Antibody substitutions against a DUF1036 domain-containing protein

A tryptophan on a beta strand, just past a proline-rich loop, was the most distinctive residue of this site on a DUF1036 domain-containing protein from Streptomycetaceae. The binder was an antibody Fv. All structures and binding effects here were model predictions, and experiments might show otherwise.

Target sequence: MLKFINGYSAKINVMIERLDNGCRPEPWRRTGWWVIEPGGSKVAYGGDLADVNRYWYWFAFATDGRKWSGPFPENVPHSVFDWCPDVASSPSMNIGMRKLDVNGADDKVLRLVQ

Starting antibody: VH: EVQLVQSGAEVKKPGASVKVSCKASGYTYHRNKIHWVRQAPGQGLEWIGGIYPHPELAYYRRKFQGRVTMTADTSTSTVYMELSSLRSEDTAVYYCAREYLTLDVYIYGLLYWGQGTLVTVSS VL: DVQVTQSPSSLSASVGDRVTITCRSSQSLLSDSGKNFLSWYLHKPGKAPQLLIYDASTRASGVPDRFSGSGSGTDFTLTISSLQPEDFATYYCLQGYSTPSTFGQGTKVEIK

Predicted structure:
Amino acid sequence: MLKFINGYSAKINVMIERLDNGCRPEPWRRTGWWVIEPGGSKVAYGGDLADVNRYWYWFAFATDGRKWSGPFPENVPHSVFDWCPDVASSPSMNIGMRKLDVNGADDKVLRLVQ
Amino acid sequence: EVQLVQSGAEVKKPGASVKVSCKASGYTYHRNKIHWVRQAPGQGLEWIGGIYPHPELAYYRRKFQGRVTMTADTSTSTVYMELSSLRSEDTAVYYCAREYLTLDVYIYGLLYWGQGTLVTVSS
Amino acid sequence: DVQVTQSPSSLSASVGDRVTITCRSSQSLLSDSGKNFLSWYLHKPGKAPQLLIYDASTRASGVPDRFSGSGSGTDFTLTISSLQPEDFATYYCLQGYSTPSTFGQGTKVEIK
């Protein structure tokens, strides 16, 4: 399972990108937003992580403008989504994702801090 | 501008292996899969497989499963296709090709092609 | 696997003729976003294939407007409105909806 803990002082919004061989035309499924209150947590994926892929991608931002970002570009909507790669039209934004190497682990917990 | 440059022609004996390279310039987006396509003499185009260079993830046509391996070296922007246990019917021109996918542009067609690599399998 | 079948396998035509080539898929290529993941290519001996049409009906940059694509779901058509001397070639459709991607068997357009 992939779990996010809000160790930050403001509400956070989290997205993930995972391998899903059921997606068309490409297997990269994007899912968000999990909204997590300070001190709270959410499970973004409930299955065994290494059974899916070694590498997972994620991005988060807080309501005060703080971002947990990285070098992997992606387009995401402002509203809740669960998309295969063919982009649905809506107001959207370009973000940079971080890479998570699960390295054979079935479970990962990511704690977002100051 | 994307360009795909392949390694030179190869002559091989039956049972050998061949490894063809495809160097991509202008590669920037992790979702841009490199496709491998071949054409044997008198035959049509045949899709062999594709590889995402990062994370190195390859998909093969079932016919080639077990004989083909695709790898990537992201430090040199190069992908490789290795075909083993060569037979005379593997004589073909082998192409690498890719789509043009950015954050704002989605061309789901093989827009960019390498120049082709002739592989000849003969005794 | 998704299979695509072209028709005809070959045809003879003269410069100025209207040419129509069809591609039929064993399952729908229409995505939830409303795109059809079918593309058309021109291939001449000694040259790399050239993309003509993607998303079933969108011309690639630099492709003359005499080339058009149509169709949705399982049935697709490439039309050349007025055949030119440089259009004598073999044409292929490719489905990119489902992995493995698959080419049609090709349609050879020959001078009459």

The prefixes H: and L: mark the antibody's heavy and light chains, and unprefixed residues belong to the target. Numbering is sequential along each chain. At the start, the heavy chain lay over Trp28 and its surroundings, while the light chain met the loop residues Arg24, Pro25 and Asp86. Each mutant was made from, and compared with, the best design so far, called the template.

1. Changing H:proline 55 to aspartate, in CDR-H2, gave a mutant that ranked far higher than the template for predicted binding. Proline had rested against Trp28 and Tyr55. Aspartate kept those contacts, reached Tyr57, and hydrogen-bonded to Asn53 and Tyr57. A carboxylate can accept hydrogen bonds that a proline ring cannot, which probably explained the gain, although neighbouring contacts also shifted. This mutant became the template.

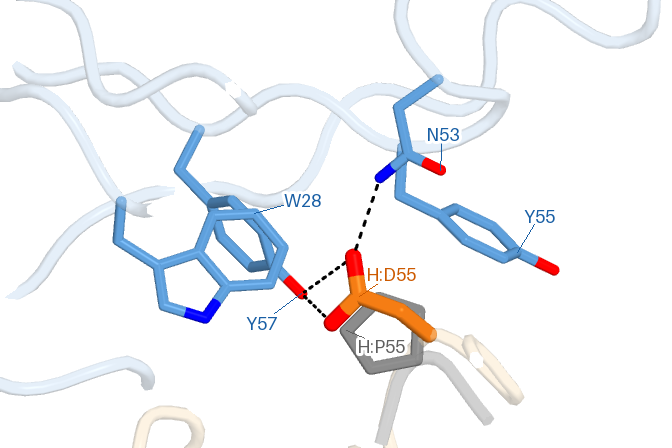
H:proline 55 to aspartate beside Trp28, Asn53, Tyr55 and Tyr57, with the old side chain gray, the new one orange and the target's residues blue. The close-ups each come from a single predicted structure, whose polar contacts are dashed; the text follows the consensus of the predictions, so the two can differ.

2. The mutant combining H:tyrosine 52 to alanine with H:leucine 103 to threonine looked like a far worse binder than the template in the predictions. In CDR-H2, the tyrosine ring had covered Pro27 and Trp28, whereas alanine made no lasting contact. In CDR-H3, threonine stayed against Pro73 and Glu74 and hydrogen-bonded to Asn94. The missing ring seemed the likelier cause, though the pair did not isolate it. Neither substitution was kept.

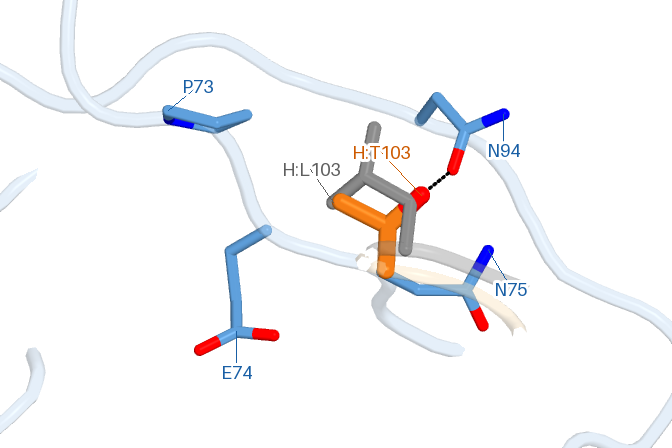
H:leucine 103 to threonine beside Pro73, Glu74, Asn75 and Asn94.

3. With H:tyrosine 29 to serine and L:glycine 96 to valine, the modelled complex was likely tighter than with the template. In CDR-H1, serine gave up tyrosine's packing on Pro73 and Glu74 and its hydrogen bond to Glu74, only grazing Pro73. In CDR-L3, valine brushed Pro25 much as glycine had. H:His30 gained contact with Phe72, but the contacts did not clearly explain the improvement. Both substitutions were carried forward.

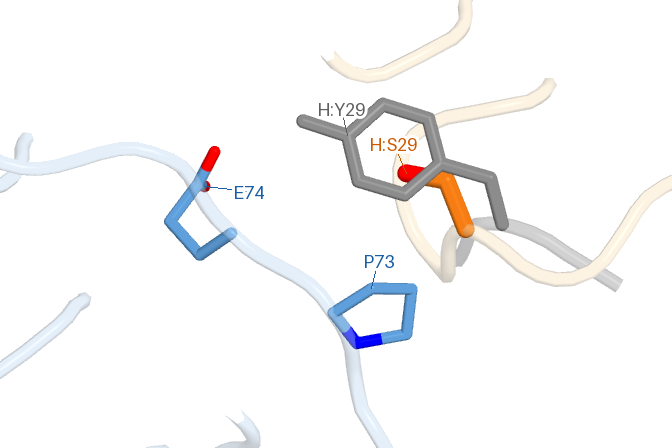
H:tyrosine 29 to serine beside Pro73 and Glu74.

4. Predicted binding strength with H:arginine 31 to aspartate and H:tyrosine 52 to serine seemed far lower than for the template. The mutant could not be placed reliably on the target, so its contacts were unknown. In the template, both original residues had touched Trp28, and the CDR-H1 arginine had formed a salt bridge with Glu74. Shortening both side chains and bringing a negative charge toward an acidic patch could each have hurt. The template stayed.

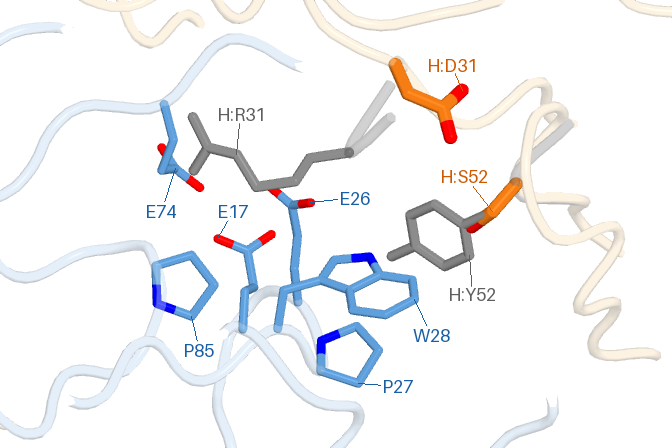
H:arginine 31 to aspartate and H:tyrosine 52 to serine, laid onto the template's pose near Glu17, Glu26, Pro27, Trp28 and Glu74.

5. In the mutant with H:aspartate 55 to leucine, the computed interaction was greatly weakened. Leucine still lay against Trp28, Tyr55 and Tyr57, but the hydrogen bonds to Asn53 and Tyr57 disappeared, and H:Leu57 lost contact with Trp28. Since leucine has a similar branched shape, the result suggested that this position needed polar atoms as well as packing. Aspartate was retained.

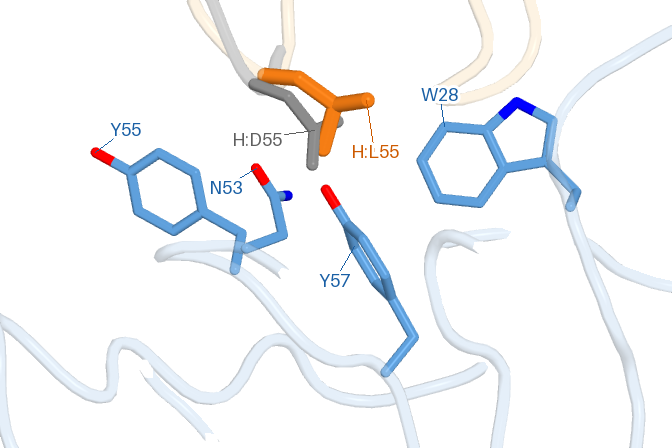
H:aspartate 55 to leucine beside Trp28, Asn53, Tyr55 and Tyr57.

6. Benchmarked against the template, L:serine 33 to histidine ranked about equally for predicted binding. This CDR-L1 serine had touched Asp86 and hydrogen-bonded to it. Histidine lost the bond but lay against both Asp86 and Val87, perhaps an even trade. It was not adopted.

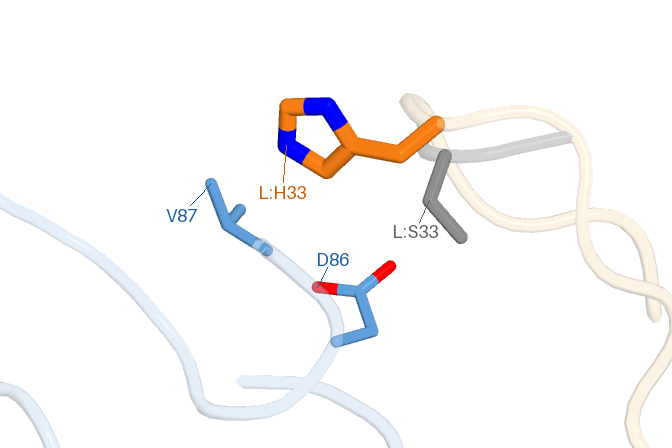
L:serine 33 to histidine beside Asp86 and Val87.

7. The mutant with H:threonine 28 to tyrosine and H:aspartate 55 to methionine looked, as modelled, like a much worse binder than the template. The CDR-H1 threonine had only skimmed Pro73, and tyrosine found no steady partner. Methionine touched Trp28 and Tyr57 but, like leucine, lacked aspartate's hydrogen bonds. That loss plausibly outweighed the new contacts of H:Glu56 with Arg54 and Tyr55. The pair was dropped.

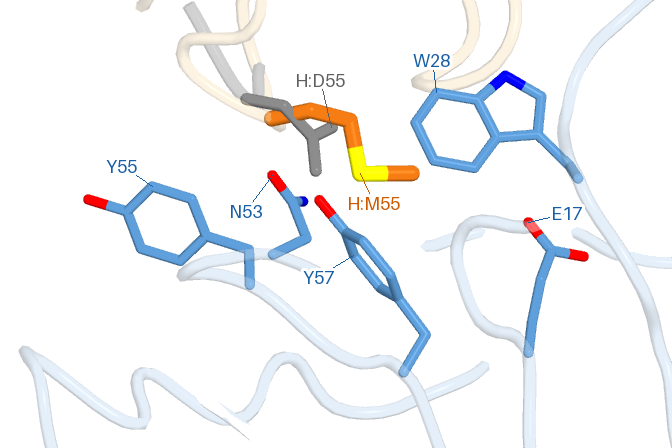
H:aspartate 55 to methionine beside Glu17, Trp28, Asn53, Tyr55 and Tyr57.

8. With L:valine 96 to leucine, the predicted complex was likely about as tight as with the template. Both side chains only just reached Pro25, so the extra carbon apparently found little to pack against. Valine remained.

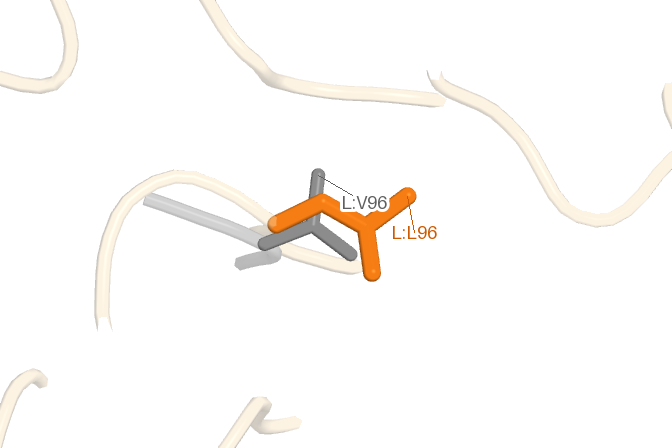
L:valine 96 to leucine, with no target residue close enough to be drawn.

9. Computed binding strength with H:histidine 30 to tryptophan and H:glutamate 99 to tyrosine seemed higher than for the template. In CDR-H1, histidine had hydrogen-bonded to Glu17 and touched Trp28, Tyr57 and Phe72. The larger indole settled among Tyr57, Phe72, Pro73 and Met97 and hydrogen-bonded to the Pro73 backbone, a good chemical match for this largely nonpolar patch. In CDR-H3, glutamate had held no steady contact and tyrosine scarcely met Glu26, but removing a negative charge near that acid may also have helped. Meanwhile, H:Arg31 switched its salt bridge from Glu74 to Glu17. The credit could not be divided, and both substitutions entered the template.

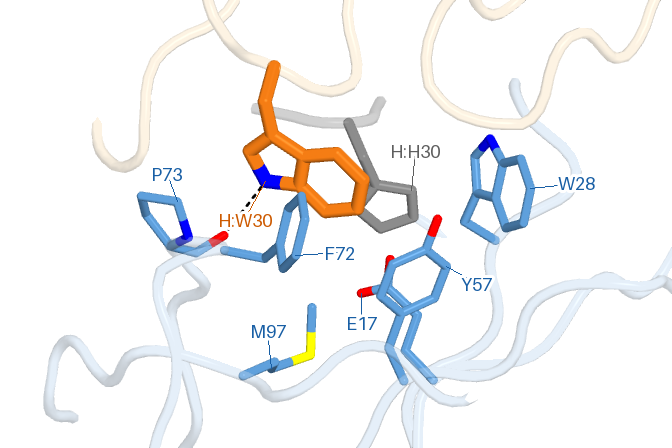
H:histidine 30 to tryptophan among Glu17, Trp28, Tyr57, Phe72, Pro73 and Met97.

10. In the mutant with H:tyrosine 59 to asparagine, the predicted interaction was preserved. The shorter CDR-H2 side chain lost the hydrogen bond to Asn21, and the salt bridge between H:Lys33 and Glu26 also went. Neither seemed essential, perhaps because water can satisfy such polar groups nearly as well. The template was unchanged.

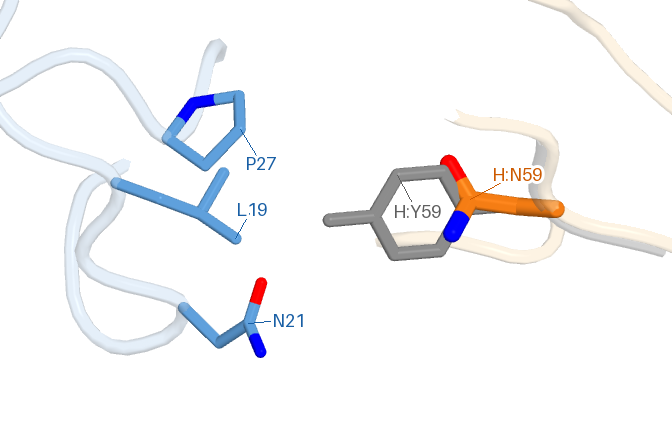
H:tyrosine 59 to asparagine beside Leu19, Asn21 and Pro27.

11. Set against the template, the mutant with H:leucine 103 to asparagine and L:serine 33 to glycine ranked about equally for modelled binding. Asparagine exchanged leucine's packing on Pro73 and Glu74 for a hydrogen bond to Asn94. Glycine still bonded to Asp86, using its backbone, and the backbone of L:Asp32 joined in, possibly offsetting the lost salt bridge from L:Lys35. Neither substitution was carried forward.

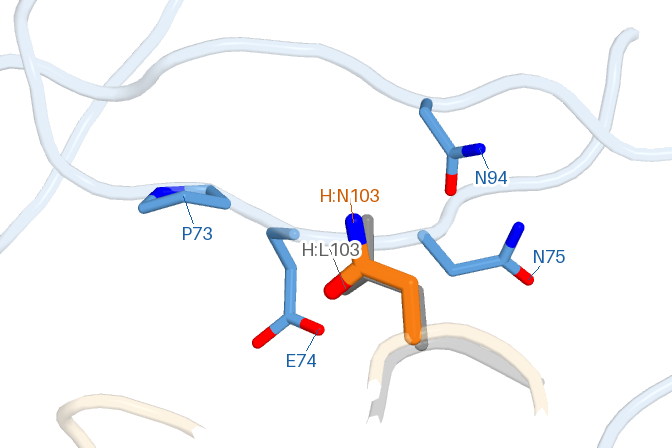
H:leucine 103 to asparagine beside Pro73, Glu74, Asn75 and Asn94.

12. The mutant with H:tyrosine 52 to valine looked like a far worse binder than the template by prediction. Tyrosine had spanned Glu26, Pro27 and Trp28 and hydrogen-bonded to Glu26. Valine only grazed Trp28, and H:Tyr108 also lost contact with Glu26. This substitution isolated the position and agreed with the alanine and serine mutants: small side chains apparently could not replace the ring's reach and flat face. Tyrosine stayed.

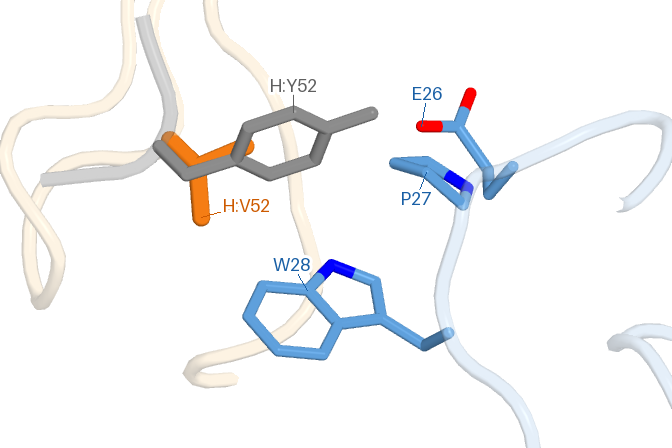
H:tyrosine 52 to valine beside Glu26, Pro27 and Trp28.

13. With H:aspartate 55 to methionine and H:leucine 103 to tyrosine, the computed complex was likely far looser than with the template. Methionine again forfeited the hydrogen bonds to Asn53 and Tyr57. Tyrosine kept leucine's contacts and added Asn75, while H:Tyr108 and L:Lys35 let go of Asp86. Given mutants 5 and 7, removal of the aspartate was the likeliest cause. The pair was discarded.

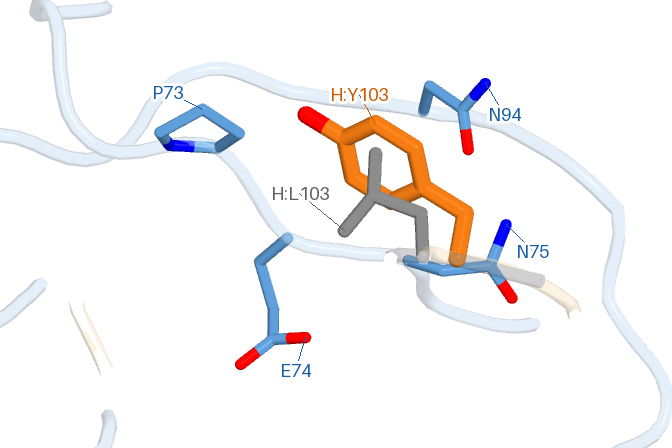
H:leucine 103 to tyrosine beside Pro73, Glu74, Asn75 and Asn94.

14. Expected binding strength with H:arginine 31 to glycine and H:tyrosine 59 to phenylalanine seemed lower than for the template. Glycine lost arginine's salt bridge to Glu17 and its packing on Trp28, although H:Trp30 now touched both residues. Phenylalanine lacked the hydroxyl needed to bond to Asn21. Because mutant 10 had tolerated losing that bond, the arginine probably mattered more. The template stood.

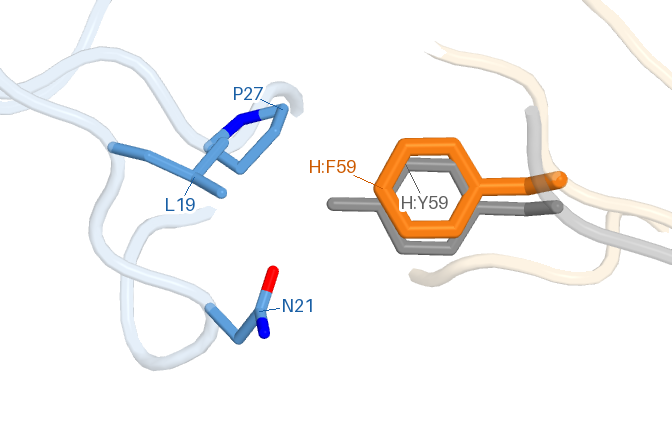
H:tyrosine 59 to phenylalanine beside Leu19, Asn21 and Pro27.

15. In the mutant with L:valine 96 to tryptophan, the modelled interaction was weakened. Like valine, tryptophan hardly reached Pro25. The light chain gained contacts with Arg24 and Asp86, but H:Lys33 lost its salt bridge to Glu26, and H:Tyr108 came away from Glu26 and Asp86. Since leucine had been tolerated, the bulkier indole may have disturbed the neighbouring loops. Valine was kept.

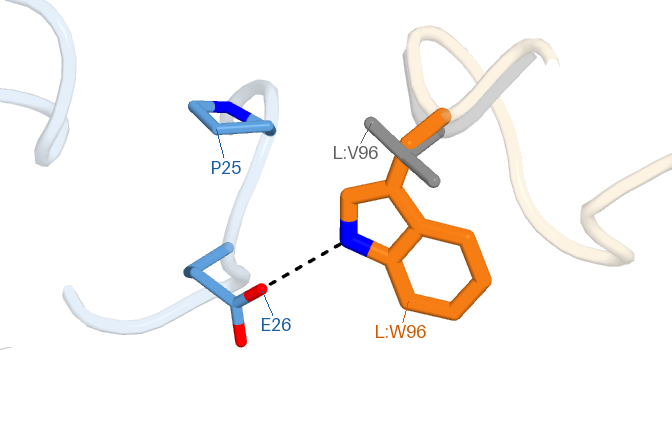
L:valine 96 to tryptophan near Pro25 and Glu26.

The best design overall was mutant 9, which ranked far above the start for predicted binding and had a confidently modelled interface. It carried H:Ser29, H:Trp30, H:Asp55, H:Tyr99 and L:Val96.

Final antibody: VH: EVQLVQSGAEVKKPGASVKVSCKASGYTSWRNKIHWVRQAPGQGLEWIGGIYPHDELAYYRRKFQGRVTMTADTSTSTVYMELSSLRSEDTAVYYCARYYLTLDVYIYGLLYWGQGTLVTVSS VL: DVQVTQSPSSLSASVGDRVTITCRSSQSLLSDSGKNFLSWYLHKPGKAPQLLIYDASTRASGVPDRFSGSGSGTDFTLTISSLQPEDFATYYCLQVYSTPSTFGQGTKVEIK

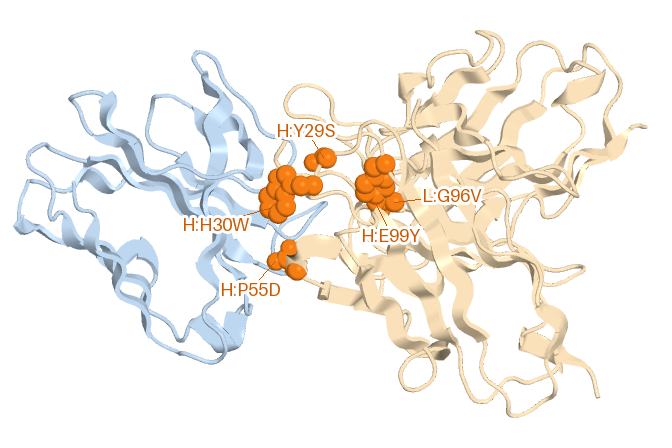
The whole final complex, with the target pale blue, the antibody pale orange and the side chains that differ from the start as orange spheres.

For this target, the predictions favored an interface carried by CDR-H1 and CDR-H2 around Trp28. The clearest preferences were an aspartate at H:55, hydrogen-bonding to Asn53 and Tyr57, and a tyrosine ring at H:52, lying across Glu26, Pro27 and Trp28. Paired substitutions gave less direct support to a large aromatic at H:30 against Phe72 and Met97, an arginine at H:31 near Glu17 and Glu74, and an uncharged residue at H:99. Serine at H:29 and valine at L:96 were supported only as a pair, while H:59, H:103 and L:33 tolerated some change. The predictions argued against hydrophobic replacements at H:55, small side chains at H:52, loss of the positive charge at H:31, and the bulk of tryptophan at L:96.